The surface this binder covers is a patch of loops, rich in aromatic and aliphatic side chains, on a PAAR motif family protein from Burkholderia thailandensis. The binder is a helical minibinder of 93 residues. Every structure and every effect on binding described here comes from computation, not from experiment.

Target sequence: MFAGFRNQKPRLFATLGSTTERGGQVTTATSGSSLWGRDVACVGDVVTYPDGRKSMIVDGAYFTPMSRTKPIALVGSRLSNGDRIVEAAVF

Starting binder: SELEAEMEQVMKSILQHMALAYSMIYGGPSPELEAELMKILEEEDPEGLRKTLKELRKAAKERGAGEEAYKMLDDIENMIKLYEELVAEKEAL

Structure prediction before any mutation:
Amino acid sequence: MFAGFRNQKPRLFATLGSTTERGGQVTTATSGSSLWGRDVACVGDVVTYPDGRKSMIVDGAYFTPMSRTKPIALVGSRLSNGDRIVEAAVF
Amino acid sequence: SELEAEMEQVMKSILQHMALAYSMIYGGPSPELEAELMKILEEEDPEGLRKTLKELRKAAKERGAGEEAYKMLDDIENMIKLYEELVAEKEAL
Repeated sequence: MFAGFRNQKPRLFATLGSTTERGGQVTTATSGSSLWGRDVACVGDVVTYPDGRKSMIVDGAYFTPMSRTKPIALVGSRLSNGDRIVEAAVF
Repeated sequence: SELEAEMEQVMKSILQHMALAYSMIYGGPSPELEAELMKILEEEDPEGLRKTLKELRKAAKERGAGEEAYKMLDDIENMIKLYEELVAEKEAL
């Protein structure tokens, strides 16, 4: 098992279209920043499932250059229903 | 392998942070930089990482970027050092 950046895990940012373990996709992204044309998501943004149900991103990391007030969503961020983000939409 | 998966994750994180550093320095994204970063990913070109960091540091100085931009560039450099350590570890196998 590899620990990565010593005491930190890799920081892939989640964007519009990022997928989740239970088959959802990020459908709002309110950080104000974008990567390769996709808006970056943050805590409070919405994941939508194929059946139309929704959940909310509830954890992330503060990344001051991008957002001063809300944590930025990452691959691995938990959702309100216990799901988690598993893929960045970019890469 | 687990080592190769970590290397890929670290590389992708570096590239995302470089794109954001550019946006912070210039006030918006660069499609040209983003294309160059995708080439670095596809070719697994670690020398391209340090070249890009050098260019971003030069840009930050020329535009009078704030302390937060320099902190992010330092974080990028630390991730590049990690990536280089992982490359050396793979070559030792």

In the starting model, helix 1 of the binder lies across the patch. Its Q16 sits among target L12, F13, L35 and F91 and hydrogen-bonds to the F13 backbone. Binder K12 and L15 rest on target F91, H17 on F13, A19 on W36, L20 on F13, L35 and M66, and M24 on P65. From helix 2, L37, M38 and L41 together cover target W36 and F91, while E34 packs against W36 and makes backbone-mediated hydrogen bonds with it. Each variant carries one substitution and is compared with the parent sequence, meaning the best design up to that point.

If the binder is given L15→E in helix 1, it is predicted to bind the target worse. The leucine lies against target F91, whereas the glutamate hardly reaches it. Binder K12 also loses F91, and binder E34 loses its hydrogen bonds with target W36. New contacts appear, including hydrogen bonds to target K9 and R11, but they apparently cannot pay for replacing a nonpolar contact with a charge beside an aromatic ring. L15 stays.

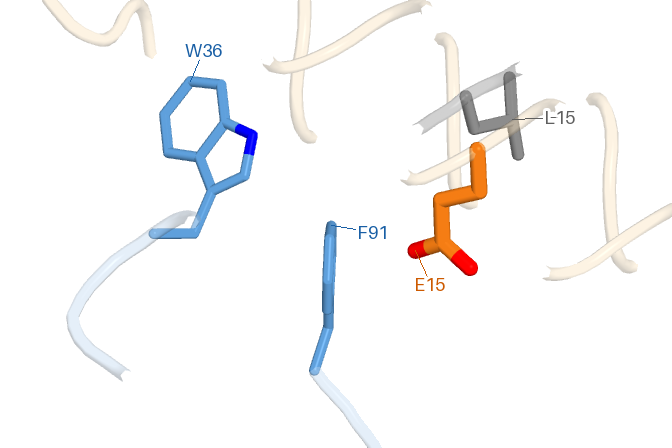
L15→E beside target W36 and F91, with the old side chain in gray, the new one in orange and target residues in blue. Here and below, any dashes link polar atoms that lie close in one sampled model; some don't hold up in repeat predictions, and the text doesn't count them.

Judged against the parent sequence, E89→F in helix 4 makes no real difference to predicted binding. The glutamate has no steady partner, while the phenylalanine reaches target F2. Binder L3 also meets F2, and binder E2 forms a salt bridge with target R6. These additions near the target's N-terminus seem to be worth little, and the substitution is dropped.

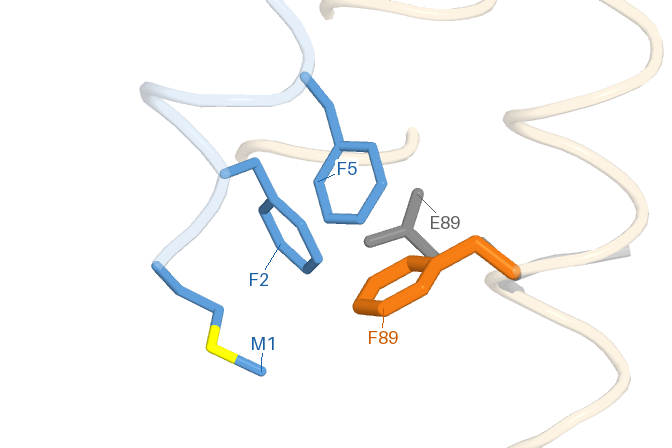
E89→F with target M1, F2 and F5.

For Q9→F in helix 1, the prediction is an improvement on the parent sequence. The glutamine only grazes target P10 and L12, but the phenylalanine settles onto L12. Helix 4 gains contacts too, with binder M72 on target P65 and binder L82 on target P10. A likely explanation is that the ring buries nonpolar surface that a polar amide leaves poorly covered. F9 becomes part of the parent sequence.

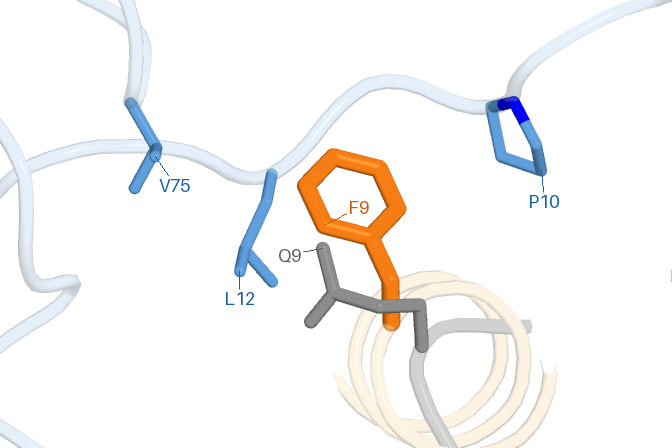
Q9→F with target P10, L12 and V75.

V10→A, next along helix 1, versus the parent sequence: equivalent in the model. Both side chains only brush target P10. Binder F9 picks up P10 while binder M79 and L82 let go of it, so coverage of the proline may simply be redistributed. V10 is retained.

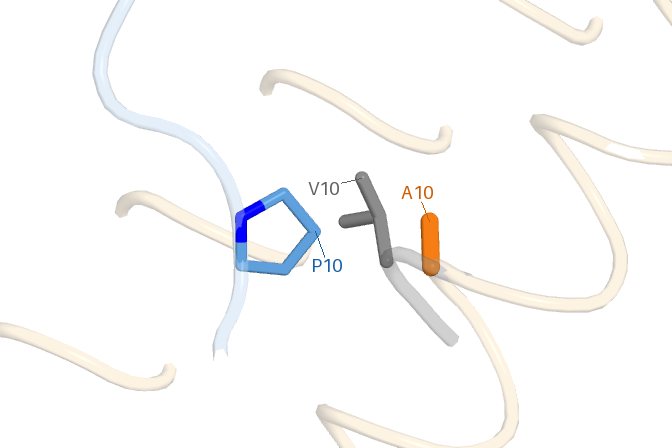
V10→A with target P10.

With L20→I in helix 1, the binder is expected to bind the target better. Both isomers contact target F13, L35, F63 and M66, so the contacts alone do not explain the gain. Isoleucine branches closer to the backbone and may fit this hydrophobic cluster more snugly, though that is conjecture. I20 is carried forward alongside F9.

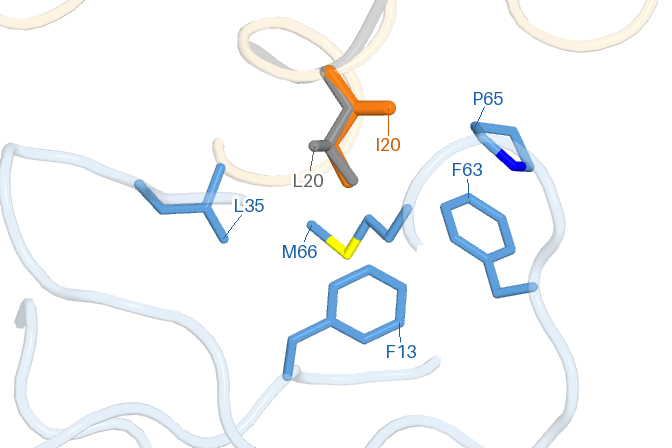
L20→I among target F13, L35, F63, P65 and M66.

Compared with the parent sequence, Q16→F in the middle of helix 1 greatly diminishes predicted binding. The ring keeps the glutamine's neighbours, target L12, F13, L35 and F91, and adds W36, A88 and V90. However, it cannot hydrogen-bond to the F13 backbone, and binder H17 loses its contact with F13. A backbone group buried without a partner is costly, which may outweigh the extra packing, and the ring may also crowd the site. Q16 stays.

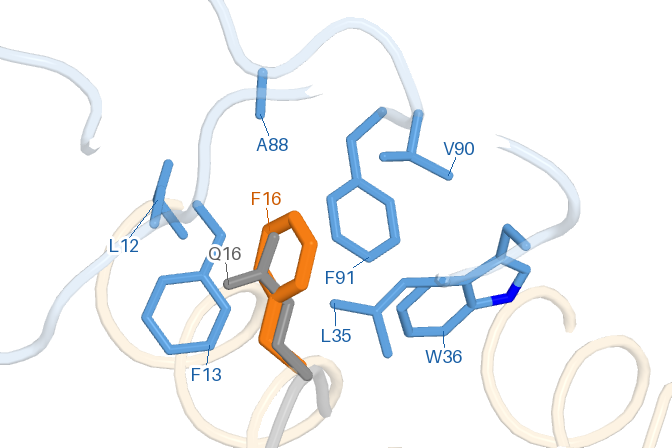
Q16→F among target L12, F13, L35, W36, A88, V90 and F91.

For E2→D at the start of helix 1, the calculation shows essentially no change from the parent sequence. Neither acid holds a steady contact with the target, and shortening the side chain preserves its charge, so the interface has little to respond to. The parent sequence keeps E2.

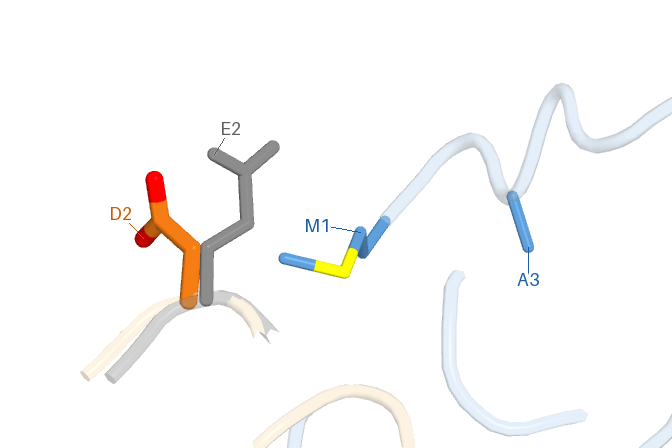
E2→D with target M1 and A3.

Q16→Y versus the parent sequence: far weaker predicted binding. Tyrosine touches the same target residues as glutamine, plus W36, but the hydrogen bond to the F13 backbone is again missing. Elsewhere, binder S13 gains packing against target R11 and binder F9 loses target V75. Tyrosine does have a polar group, but a hydroxyl at the far end of a rigid ring probably cannot stand where the amide does. The substitution is discarded.

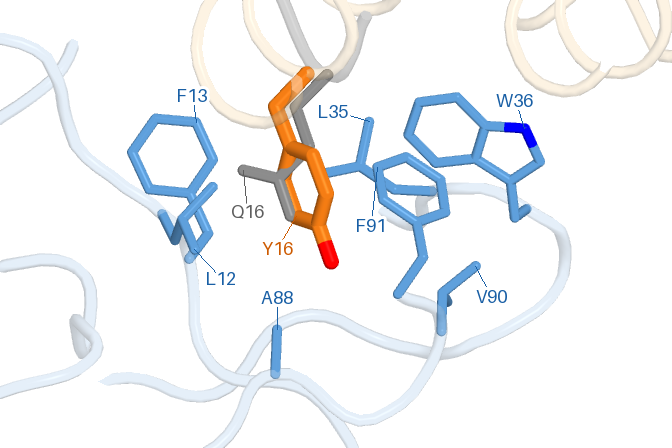
Q16→Y among target L12, F13, L35, W36, A88, V90 and F91.

If the binder carries K81→E in helix 4, it is expected to bind about as before. Neither lysine nor glutamate engages the target in any lasting way, which probably explains why even a charge reversal passes unnoticed. K81 remains.

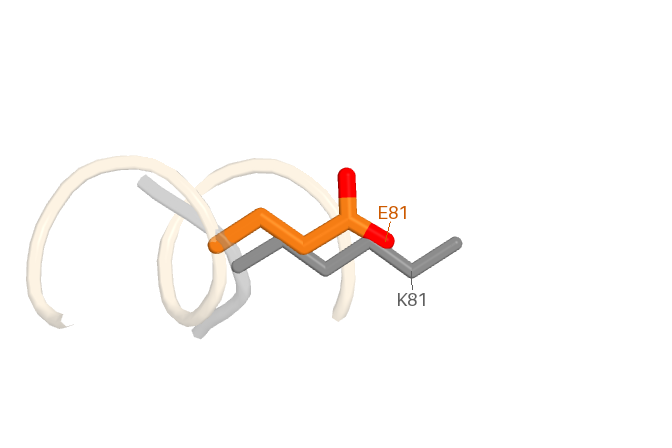
K81→E, with no target residue close enough to be drawn.

Set against the parent sequence, F9→T reduces modelled binding. The phenylalanine now lies on target L12 and V75, while threonine makes only glancing contact with P10 and L12, much as the original glutamine does. Both polar residues fare worse here than the ring, which suggests that this position benefits from nonpolar bulk with enough reach to cover L12. F9 is kept.

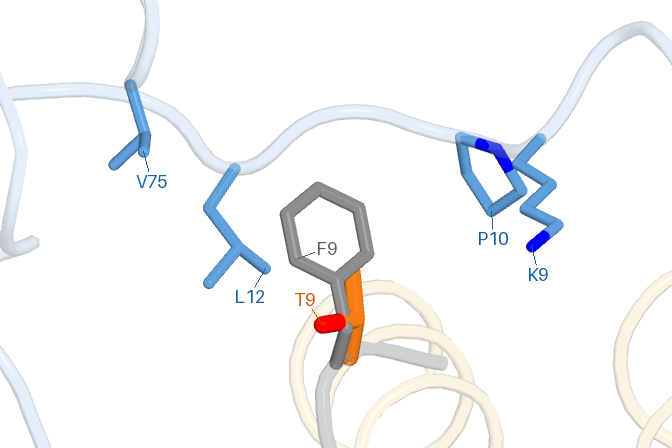
F9→T with target K9, P10, L12 and V75.

For N78→D in helix 4, the computed result is about level with the parent sequence. The asparagine has no stable target contact, and the similarly sized aspartate just skims target F5. The new charge seems too peripheral to matter, and it is not adopted.

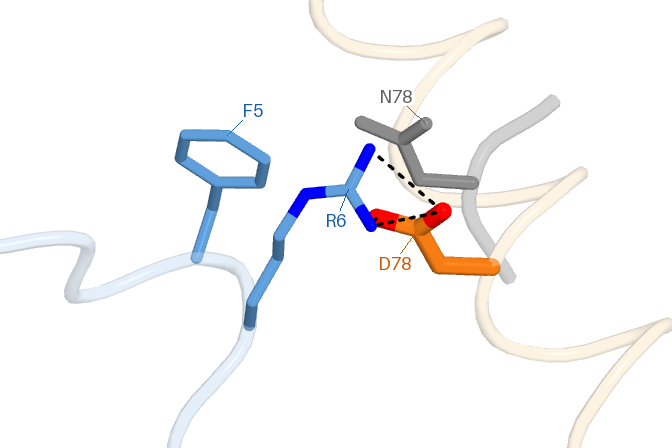
N78→D with target F5 and R6.

E6→Q, early in helix 1, versus the parent sequence: predicted to be equivalent. The glutamate is in marginal contact with target A3 and R6, whereas the glutamine packs against target F2. A salt bridge also appears between binder E68 and target R68. As with E89→F, a contact with F2 and an extra ion pair bring no clear benefit, perhaps because exposed charges are already well satisfied by water. E6 stays.

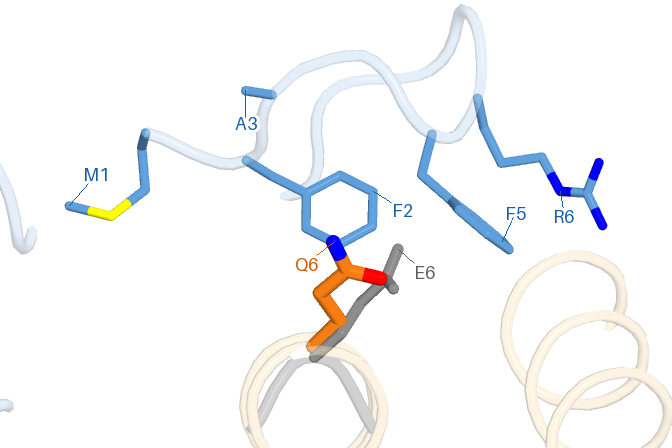
E6→Q with target M1, F2, A3, F5 and R6.

Given A5→R in helix 1, the binder is predicted to bind no differently. Alanine makes no persistent contact with the target, and neither does the much longer arginine, which presumably extends into solvent. The parent sequence keeps A5.

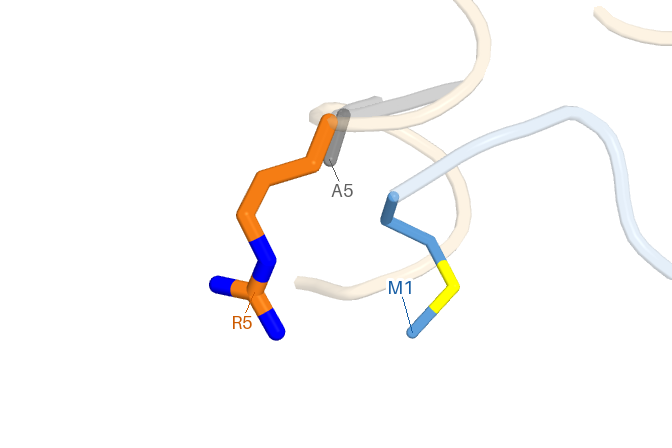
A5→R with target M1.

Relative to the parent sequence, S13→A in helix 1 leaves computed binding about the same. The serine packs against target P10 and hydrogen-bonds to the backbone of target R11, while alanine only lightly touches P10, R11 and L12. This hydrogen bond therefore looks dispensable, possibly because forming it barely repays the cost of stripping water from the hydroxyl. S13 is retained.

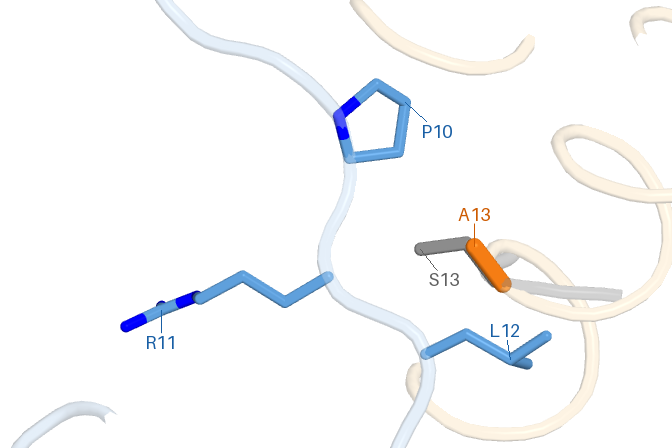
S13→A with target P10, R11 and L12.

For S13→E, the prediction is a large regression from the parent sequence. The glutamate keeps the contact with target P10 and a hydrogen bond to the R11 backbone, and it packs against R11 too. Binder Q16 also gains a bond to that backbone. But binder H17 comes off target F13, and binder M79 and L82 come off P10, although V10→A loses the latter contacts without penalty. Since serine and alanine are both tolerated, the likely trouble is a long, charged side chain where the chains approach closely. It is not kept.

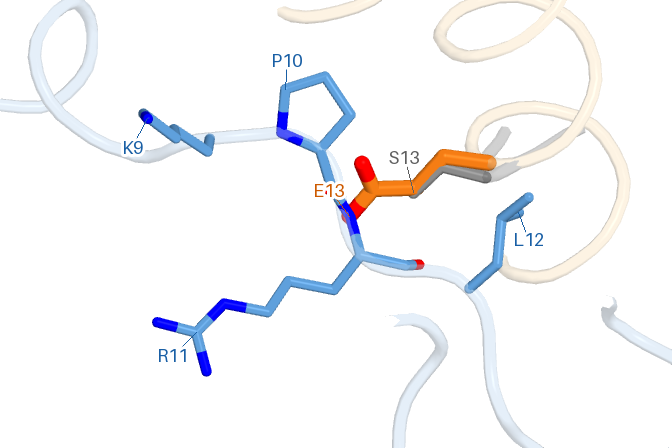
S13→E with target K9, P10, R11 and L12.

A19→V in helix 1 versus the parent sequence: about equal in modelled binding. Valine preserves the alanine's contact with target W36 and adds L35, and binder L15 now reaches W36 as well. There seems to be room for the extra methyl groups, but their benefit may be offset by valine's lower preference for helices. A19 remains.

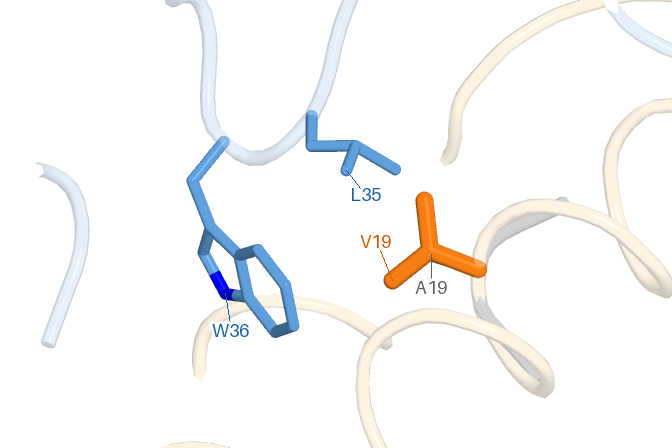
A19→V with target L35 and W36.

If the binder takes L15→Y, it is expected to bind the target far worse. The leucine rests on target F91, and the tyrosine spans both F91 and W36. Its neighbours lose ground, however: binder Q16 no longer packs against F91, nor binder M38 against W36. A new hydrogen bond from binder H17 to target R11 does not rescue it. Taken with L15→E, this suggests a site suited to a medium-sized nonpolar side chain, where either charge or bulk disturbs the surrounding contacts. L15 is kept.

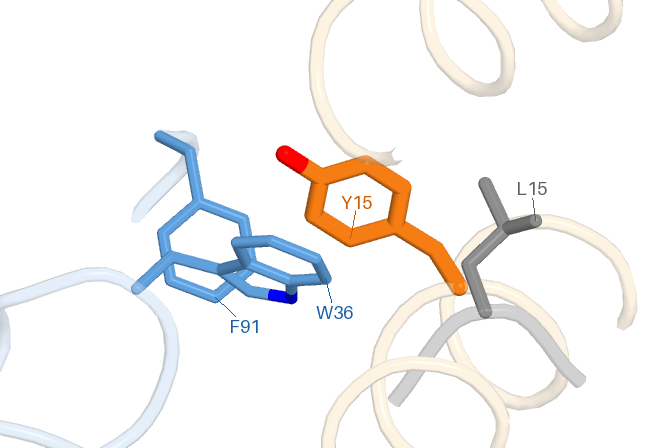
L15→Y with target W36 and F91.

Judged against the parent sequence, Q16→W sharply lowers predicted binding. The model cannot place this variant on the target with confidence, so there are no new contacts to interpret. In light of phenylalanine and tyrosine here, a reasonable inference is that the still larger indole neither fits the site nor replaces the glutamine's hydrogen bond to target F13. Q16 is retained.

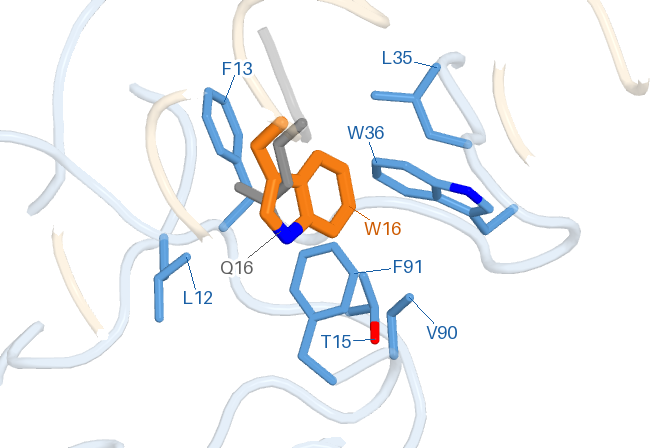
Q16→W with target L12, F13, T15, L35, W36, V90 and F91.

The best design overall is the starting binder with Q9→F and L20→I. Its predicted binding is far better than that of the start, and its interface is modelled with confidence.

Final binder: SELEAEMEFVMKSILQHMAIAYSMIYGGPSPELEAELMKILEEEDPEGLRKTLKELRKAAKERGAGEEAYKMLDDIENMIKLYEELVAEKEAL

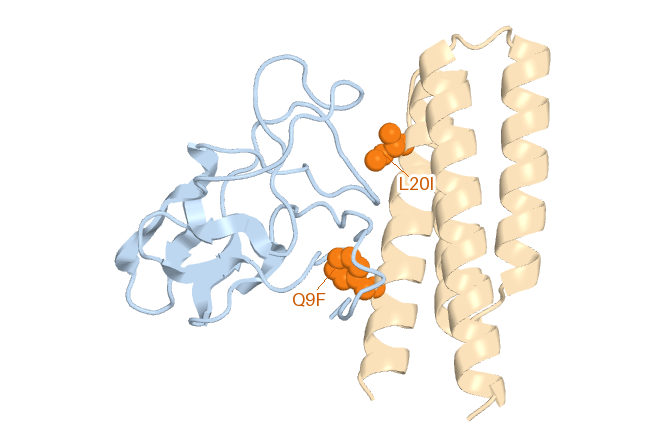
The whole final complex, with the target in pale blue, the binder in pale orange and the side chains from Q9→F and L20→I as orange spheres.

For this target, the predictions favor a helix that covers the hydrophobic loops while satisfying the backbone in their midst. On the binder, that means glutamine at 16 to hydrogen-bond to target F13, phenylalanine at 9 over target L12 and V75, and leucine at 15 against target F91. Position 20 does better with isoleucine than leucine against target F13, L35, F63 and M66. Position 13 suits a small residue, serine or alanine, and position 19 accepts alanine or valine beside target W36. Binder E34, L37, M38 and L41 complete the cover of target W36 and F91, while binder M72 meets target F63 and binder M79 and L82 meet target P10, though no variant substitutes these positions.

The predictions argue against aromatic rings at 16, glutamate or tyrosine at 15, glutamate at 13, and polar residues such as glutamine or threonine at 9. They are indifferent to the substitutions tried at binder positions 2, 5, 6, 10, 78, 81 and 89. Touching more target residues is no guarantee of better predicted binding, and the models favor side chains whose size, shape and polarity match the central patch.